Side-chain substitutions in a nanobody against a Flectobacillus DUF2490 protein

The target is a DUF2490 domain-containing protein from Flectobacillus, and the sequence used may represent just one of its domains. The site consists of strand residues and the loops beside them, mixing hydrophobic side chains with polar groups and accessible backbone. The binder is a nanobody (VHH), numbered sequentially rather than by an antibody scheme. All structures and outcomes here are computed, and none rests on measured affinity.

Target sequence: MRFKIILCTLWVCTCCCAQAQNYNHSSIWTRFALQKKIYKSFEINLEYQYRRQNDYRNTFFNPTALPLMEAYRLGLVHRGQNLVVSLFPSFFHSYQLYAKTSDFSKKDRWEFRPFLMAEWIHSLSPKWLVRLRGGYEYRLFKNDGDAWNESQGRARLRGQLRYILNTQNNLFISEELLENMTPHIPANTFSQNQTYLGYSHNFSPHFTIETGYMWNHRQRSSLIEFDEEHSIQAHFIVRL

Starting nanobody: EVQLVESGGGLVQAGGSLRLSCVASGIFLSTRTMAWYRQPPGNERDWVATIFKDELNYADSVKGRFTVSRDNAKNTLYLQMNSLEPEDTATYYCWDRLYEIWGQGTLVTVSS

Computed backbone of the complex, before any changes:
Amino acid sequence: MRFKIILCTLWVCTCCCAQAQNYNHSSIWTRFALQKKIYKSFEINLEYQYRRQNDYRNTFFNPTALPLMEAYRLGLVHRGQNLVVSLFPSFFHSYQLYAKTSDFSKKDRWEFRPFLMAEWIHSLSPKWLVRLRGGYEYRLFKNDGDAWNESQGRARLRGQLRYILNTQNNLFISEELLENMTPHIPANTFSQNQTYLGYSHNFSPHFTIETGYMWNHRQRSSLIEFDEEHSIQAHFIVRL
Amino acid sequence: EVQLVESGGGLVQAGGSLRLSCVASGIFLSTRTMAWYRQPPGNERDWVATIFKDELNYADSVKGRFTVSRDNAKNTLYLQMNSLEPEDTATYYCWDRLYEIWGQGTLVTVSS
């Protein structure tokens, strides 16, 4: 309490100018992915993702209270020697993030998002892998009841470090930066950065579950509002 | 297609030698962490050996008897098995760490 009051007075002079606002919330992400080799080094991916969020009016500790998002992805993936190139036309239905009262006036949002990415994978040692992924998203939007009339470009860059415990178990940490760019750059050029801590278990050559924790730091177009999403994630991956 | 194909398994007398091969396609072995595993009848897969560049690691049970190597020109991983014992009876698999791909396996039977 005393430490909190002292920090409050020192930083409240800066923060009392109301220059920035942070909204903390929790969520759960569940992803299902089906991967099938089709020809030589090419593979098709089908994915479904469902996200839920807490109700900020109630408790942070129930990340299942409200729907957040559904995602449908179809991917064509080429696996080269150390480079994976993929194209993911994706469709999203967002129920919107609810972090404050005015957020409840937002309509549902739909997005069509072709996403092109390349991932370079390198072994540092028998147990350590590095993955570097870059990509570009072209995002087409509409709000419920409106026409498809908004579009926006976004670039992404992810670094990941993996520790291979054995053939079944991997630990990893990643950082991803998302920057809004052409076409139609919004007021906030920074979009978000994501810190992820993950664990992967291979039950068989055909079935993997990944679980983890993500901290997502996202800037709103107001430039002074930030959403701090804390998510637990589960990813179910089937390889055919 | 990225795949690994093992061969060279068979029946051998205790004290004998055998060389297993793992031919890779769609990947180059020269920069990869590759491993040999074995699965004794009715048991789980056990680690045998790992190779990464010039770094070689062996399970204690096979040290001094088994040698892993590769031929980059043939894109082939080898496991030289000497002084074979009946306990070495298993299906042997090669494994690529980067894409986590297994071969189909090759059976080694060591008779008394």

In the starting model, the binder's CDR1 meets target Gln81 and Pro126, and CDR2 lies along Ser123 to Pro126. CDR3 reaches Gly80, Val84, Ile121, Pro126, Ile164 and Asn170, while the framework touches Lys40, Thr167 and Pro205. Each mutant is built on and compared with the baseline, the best design up to that point.

(1) The predicted effect of Y99R on binding, judged against the baseline, is a reduction. In CDR3, Tyr99 hydrogen-bonds to the backbone of target Gly80 and packs against Val84 and Ile121. The arginine mutant cannot be placed with confidence. A flexible, charged side chain probably cannot reproduce this pairing of hydrophobic packing with a precisely positioned hydrogen bond, and Tyr99 stays.

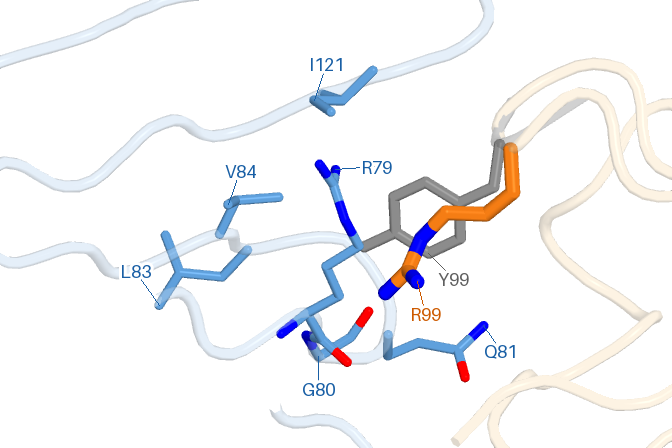
Y99R laid onto the earlier pose near target Gly80, Val84 and Ile121, with the old side chain gray, the new one orange and target residues blue. Dashes in these pictures mark polar contacts in a single prediction; the text follows the consensus of the predictions, so the two can differ.

(2) Modelled binding with T33H+E100Y worsens. In the baseline, Thr33 of CDR1 rests on target Pro126, and Glu100 of CDR3 hydrogen-bonds to Asn170. The mutant has no reliable pose. Both substitutions introduce bulky rings that might crowd these contacts, but their effects cannot be separated, and neither is kept.

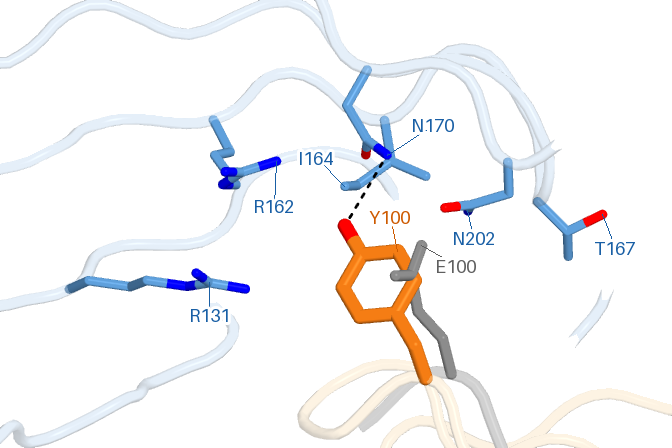
E100Y near target Ile164, Thr167, Asn170 and Asn202.

(3) The binder is changed by I27E, and what follows for predicted binding is impairment. Ile27 in CDR1 only grazes target Gln81, yet the mutant's placement becomes uncertain. So slight a contact does not explain the loss; a charge here may disturb the loop itself. The baseline stands.

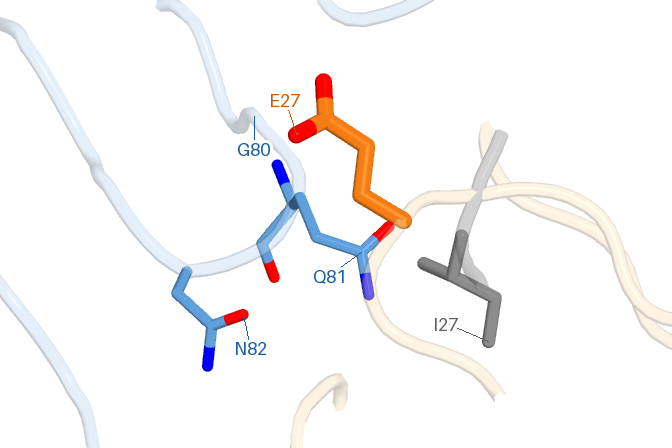
I27E laid onto the earlier pose beside target Gly80, Gln81 and Asn82.

(4) The computed effect of L98N+E100Q on binding is an improvement. In CDR3, Leu98 packs against target Ile121; Asn98 preserves that contact, reaches Leu129 and adds a hydrogen bond to Ser123. Gln100 keeps the bond that glutamate makes to target Asn170 and forms another to Asn202. Amides can both donate and accept hydrogen bonds, which plausibly suits these polar partners, although neither substitution can be credited alone. This mutant becomes the baseline.

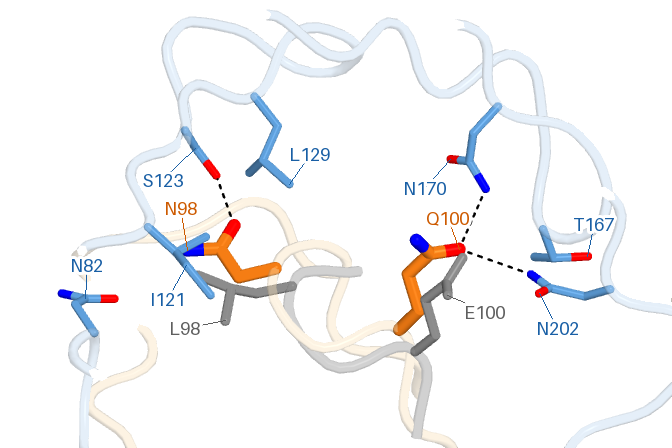
L98N+E100Q with target Ile121, Ser123, Leu129, Asn170 and Asn202.

(5) Predicted binding with E55D holds. Glu55 in CDR2 lies against target Pro126, which the shorter aspartate scarcely reaches. The charge is unchanged, and the lost packing appears to matter little. The baseline retains Glu55.

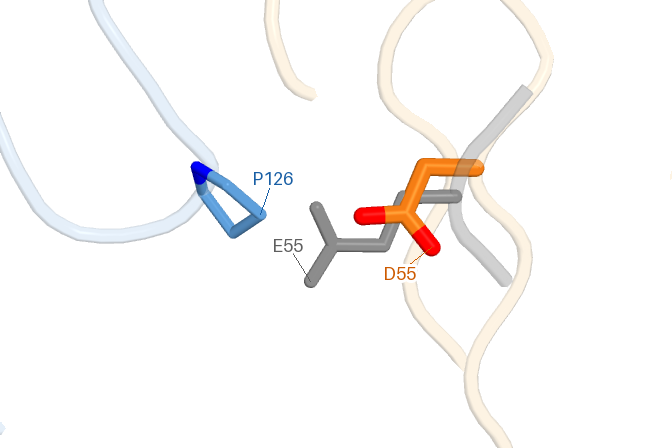
E55D beside target Pro126.

(6) F28N has no net effect on modelled binding. Phe28 in CDR1 packs against target Gln81 and hydrogen-bonds to it through the backbone, whereas Asn28 makes only marginal contact. These interactions therefore seem dispensable, though replacing the ring offers no advantage and the substitution is not adopted.

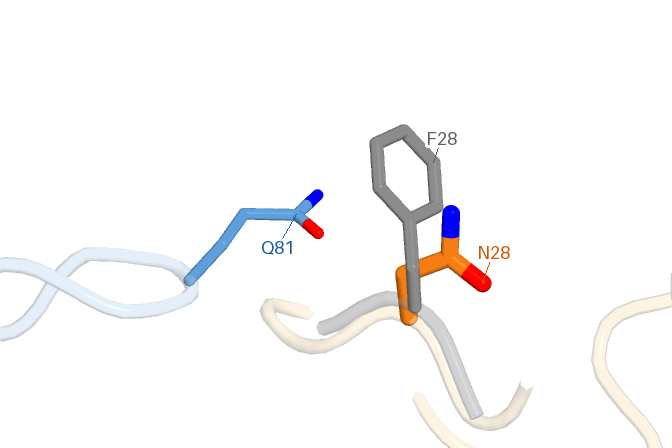
F28N beside target Gln81.

(7) The predicted effect of Y99V on binding is a large reduction. Valine is hydrophobic, but it has no hydroxyl for the backbone of target Gly80 and is probably too short to cover Val84 and Ile121 as the CDR3 tyrosine does. No dependable pose emerges, and Tyr99 remains.

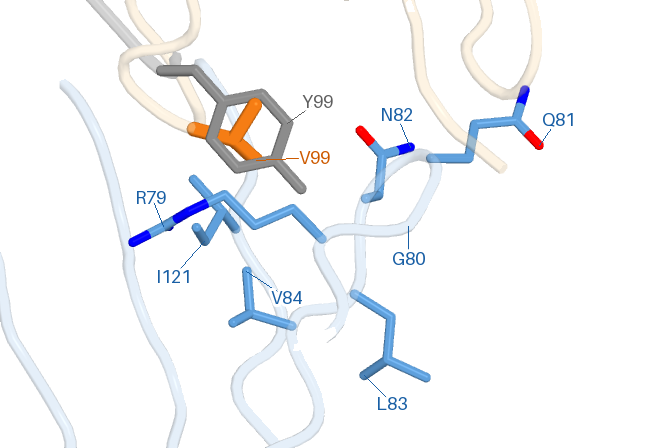
Y99V near target Gly80, Val84 and Ile121.

(8) Computed binding with L29I improves. Neither leucine nor isoleucine at this CDR1 position makes sustained contact with the target, but binder Thr33 gains a hydrogen bond to the backbone of target Pro126. The effect is presumably indirect, with branching closer to the main chain adjusting how the loop sits. L29I joins the baseline.

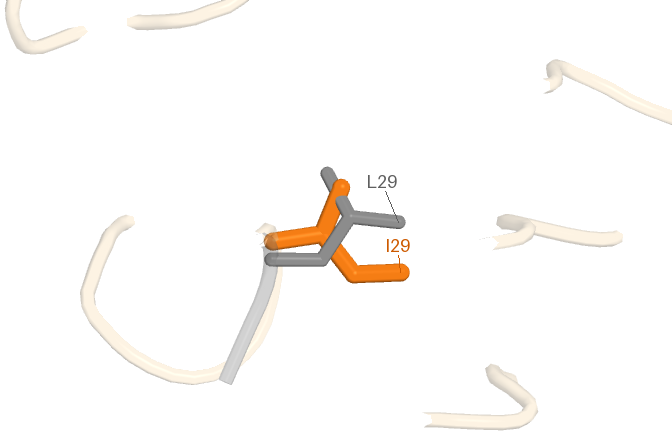
L29I, with no target residue close enough to be drawn.

(9) The binder is changed by W95L, and the predicted consequence is severe impairment. In the baseline, Trp95 at the start of CDR3 packs against target Ile164 and Thr167. With leucine, the complex cannot be modelled confidently. The broad indole ring likely fills space that a smaller hydrophobic side chain leaves empty, and tryptophan is retained.

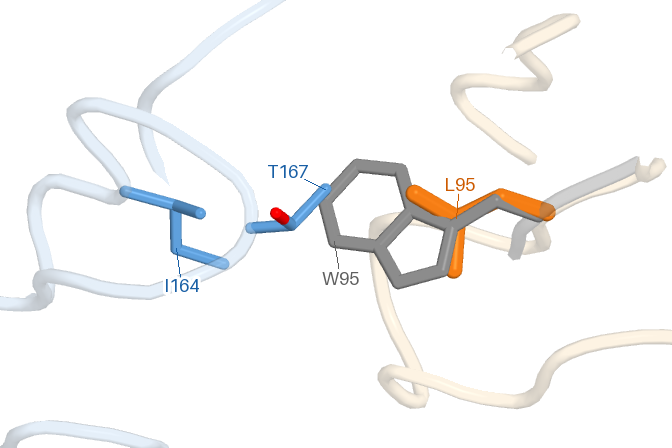
W95L laid onto the earlier pose beside target Ile164 and Thr167.

(10) The effect of Y99F on modelled binding is a large reduction. Phenylalanine keeps the ring that serves to pack against target Val84 and Ile121, removing only the hydroxyl, yet the pose is no longer reliable. This suggests that the hydrogen bond to the Gly80 backbone is central to tyrosine's role, consistent with the arginine and valine mutants. The baseline is unchanged.

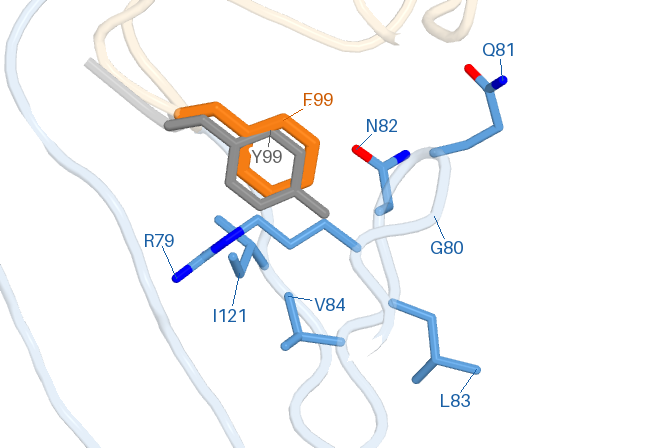
Y99F near target Gly80, Val84 and Ile121.

(11) Predicted binding with G26R+Y99R worsens sharply. In the baseline, Gly26 of CDR1 makes a backbone hydrogen bond to target Gln81, and Tyr99 engages Gly80, Val84 and Ile121. The mutant lacks a trustworthy pose. Y99R is already unfavorable alone on the starting design and may account for the loss, leaving the contribution of G26R unknown. Both are discarded.

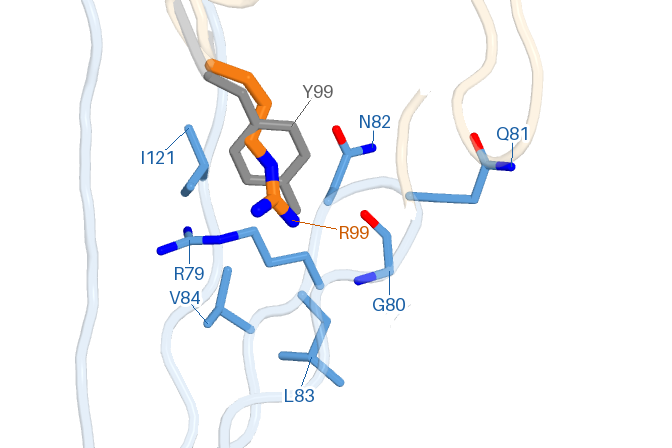
Y99R laid onto the earlier pose near target Gly80, Gln81, Val84 and Ile121.

(12) R97M brings a large enhancement of computed binding. In the baseline, Arg97 of CDR3 hydrogen-bonds to the backbones of target Pro126 and Ile164 and packs against both, as well as Lys127. Met97 gives up those bonds but extends the packing to Ser123 and Leu129, and binder Thr33 gains a backbone hydrogen bond to Ser123. A flexible, uncharged chain probably fits this largely hydrophobic patch better, and avoids placing a positive charge beside Lys127. The mutant is the new baseline.

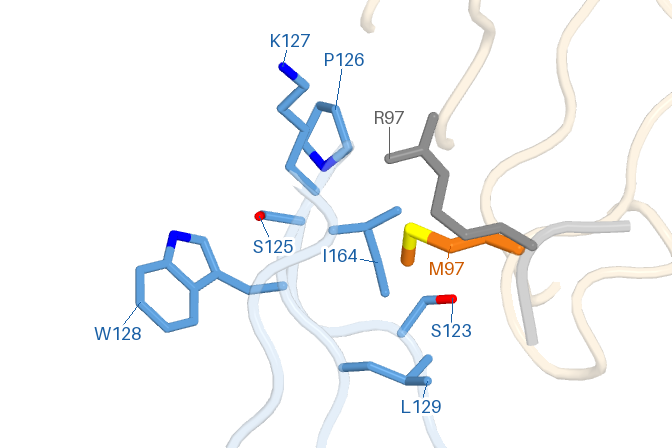
R97M among target Ser123, Pro126, Lys127, Leu129 and Ile164.

(13) The predicted effect of F52Y on binding is neutral. Phe52 in CDR2 lies along target Ser123, Leu124, Ser125 and Pro126. Tyrosine keeps this packing and adds hydrogen bonds to the backbones of Ser123 and Leu124. Those bonds may merely repay the cost of removing water from the hydroxyl, and Phe52 stays.

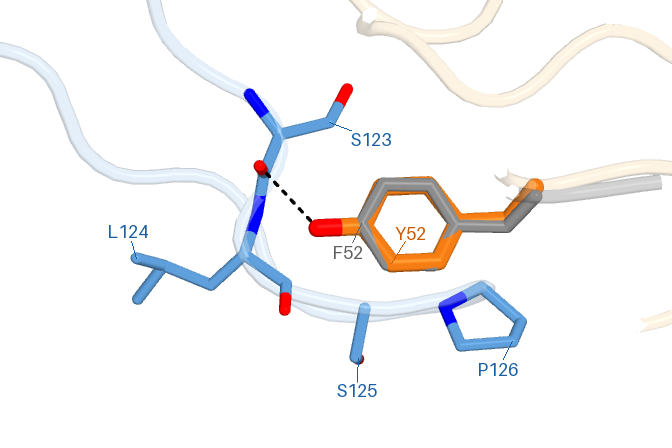
F52Y along target Ser123, Leu124, Ser125 and Pro126.

(14) Modelled binding with R32Y worsens greatly. Arg32 in CDR1 hydrogen-bonds to the backbone of target Gln81 and to Asn82. A rigid tyrosine probably cannot match the reach and hydrogen-bond donors of arginine, and the mutant finds no convincing placement. Arg32 is kept.

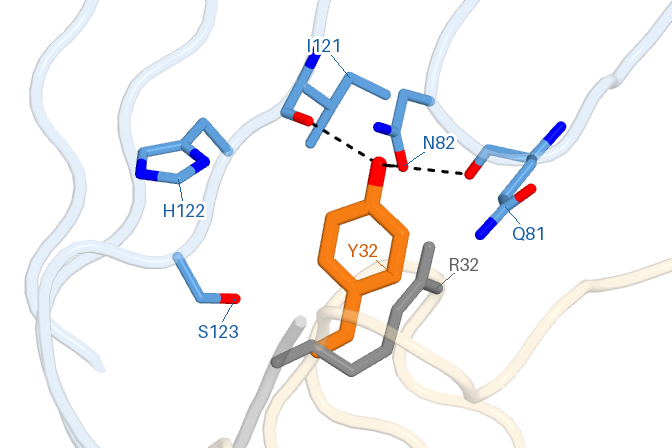
R32Y near target Gln81, Asn82 and Ser123.

(15) The binder is changed by I27K, and what follows for predicted binding is impairment. Like isoleucine, Lys27 only brushes target Gln81, so the contacts offer no explanation. Since glutamate is also unfavorable, this CDR1 position may need a hydrophobic residue to support the loop. The baseline keeps Ile27.

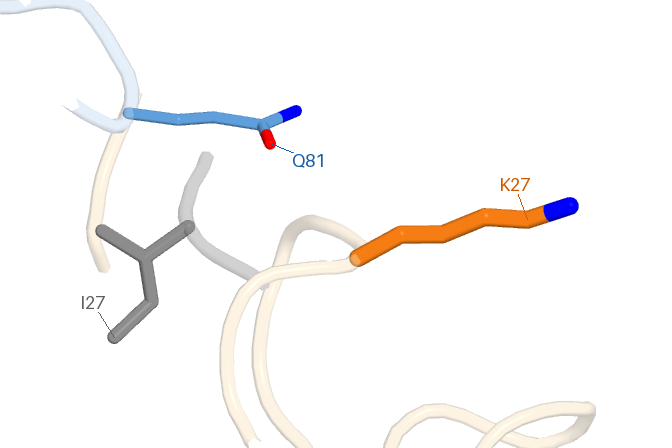
I27K beside target Gln81, with the old binder laid onto the new pose.

The best design overall is the mutant from paragraph 12, which carries L29I+R97M+L98N+E100Q. Its interface is modelled with confidence, and its predicted binding is far better than that of the starting nanobody.

Final nanobody: EVQLVESGGGLVQAGGSLRLSCVASGIFISTRTMAWYRQPPGNERDWVATIFKDELNYADSVKGRFTVSRDNAKNTLYLQMNSLEPEDTATYYCWDMNYQIWGQGTLVTVSS

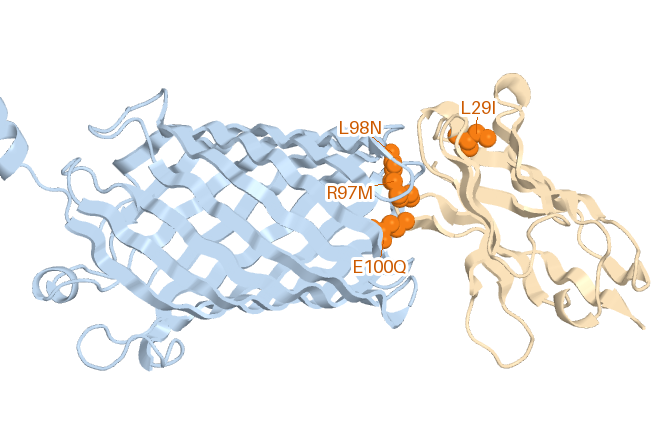
The whole final complex, with the target pale blue, the binder pale orange and the side chains that differ from the start as orange spheres.

The predictions favor a binder whose CDR3 carries much of the interface. They call for tyrosine at 99, with its hydroxyl on the backbone of target Gly80; a broad tryptophan ring at 95 against Ile164 and Thr167; and uncharged, flexible methionine at 97 among Pro126, Leu129 and Ile164. Amides at 98 and 100, supported only as a pair, suit target Ser123, Asn170 and Asn202. In CDR1, arginine is favored at 32 for target Gln81 and Asn82, and isoleucine at 29, apparently for the shape of the loop. Binder positions 28, 52 and 55 tolerate the substitutions tried without benefit. The predictions argue against losing the hydroxyl at 99, shrinking the ring at 95, putting tyrosine at 32, introducing either charge at 27, or combining histidine at 33 with tyrosine at 100.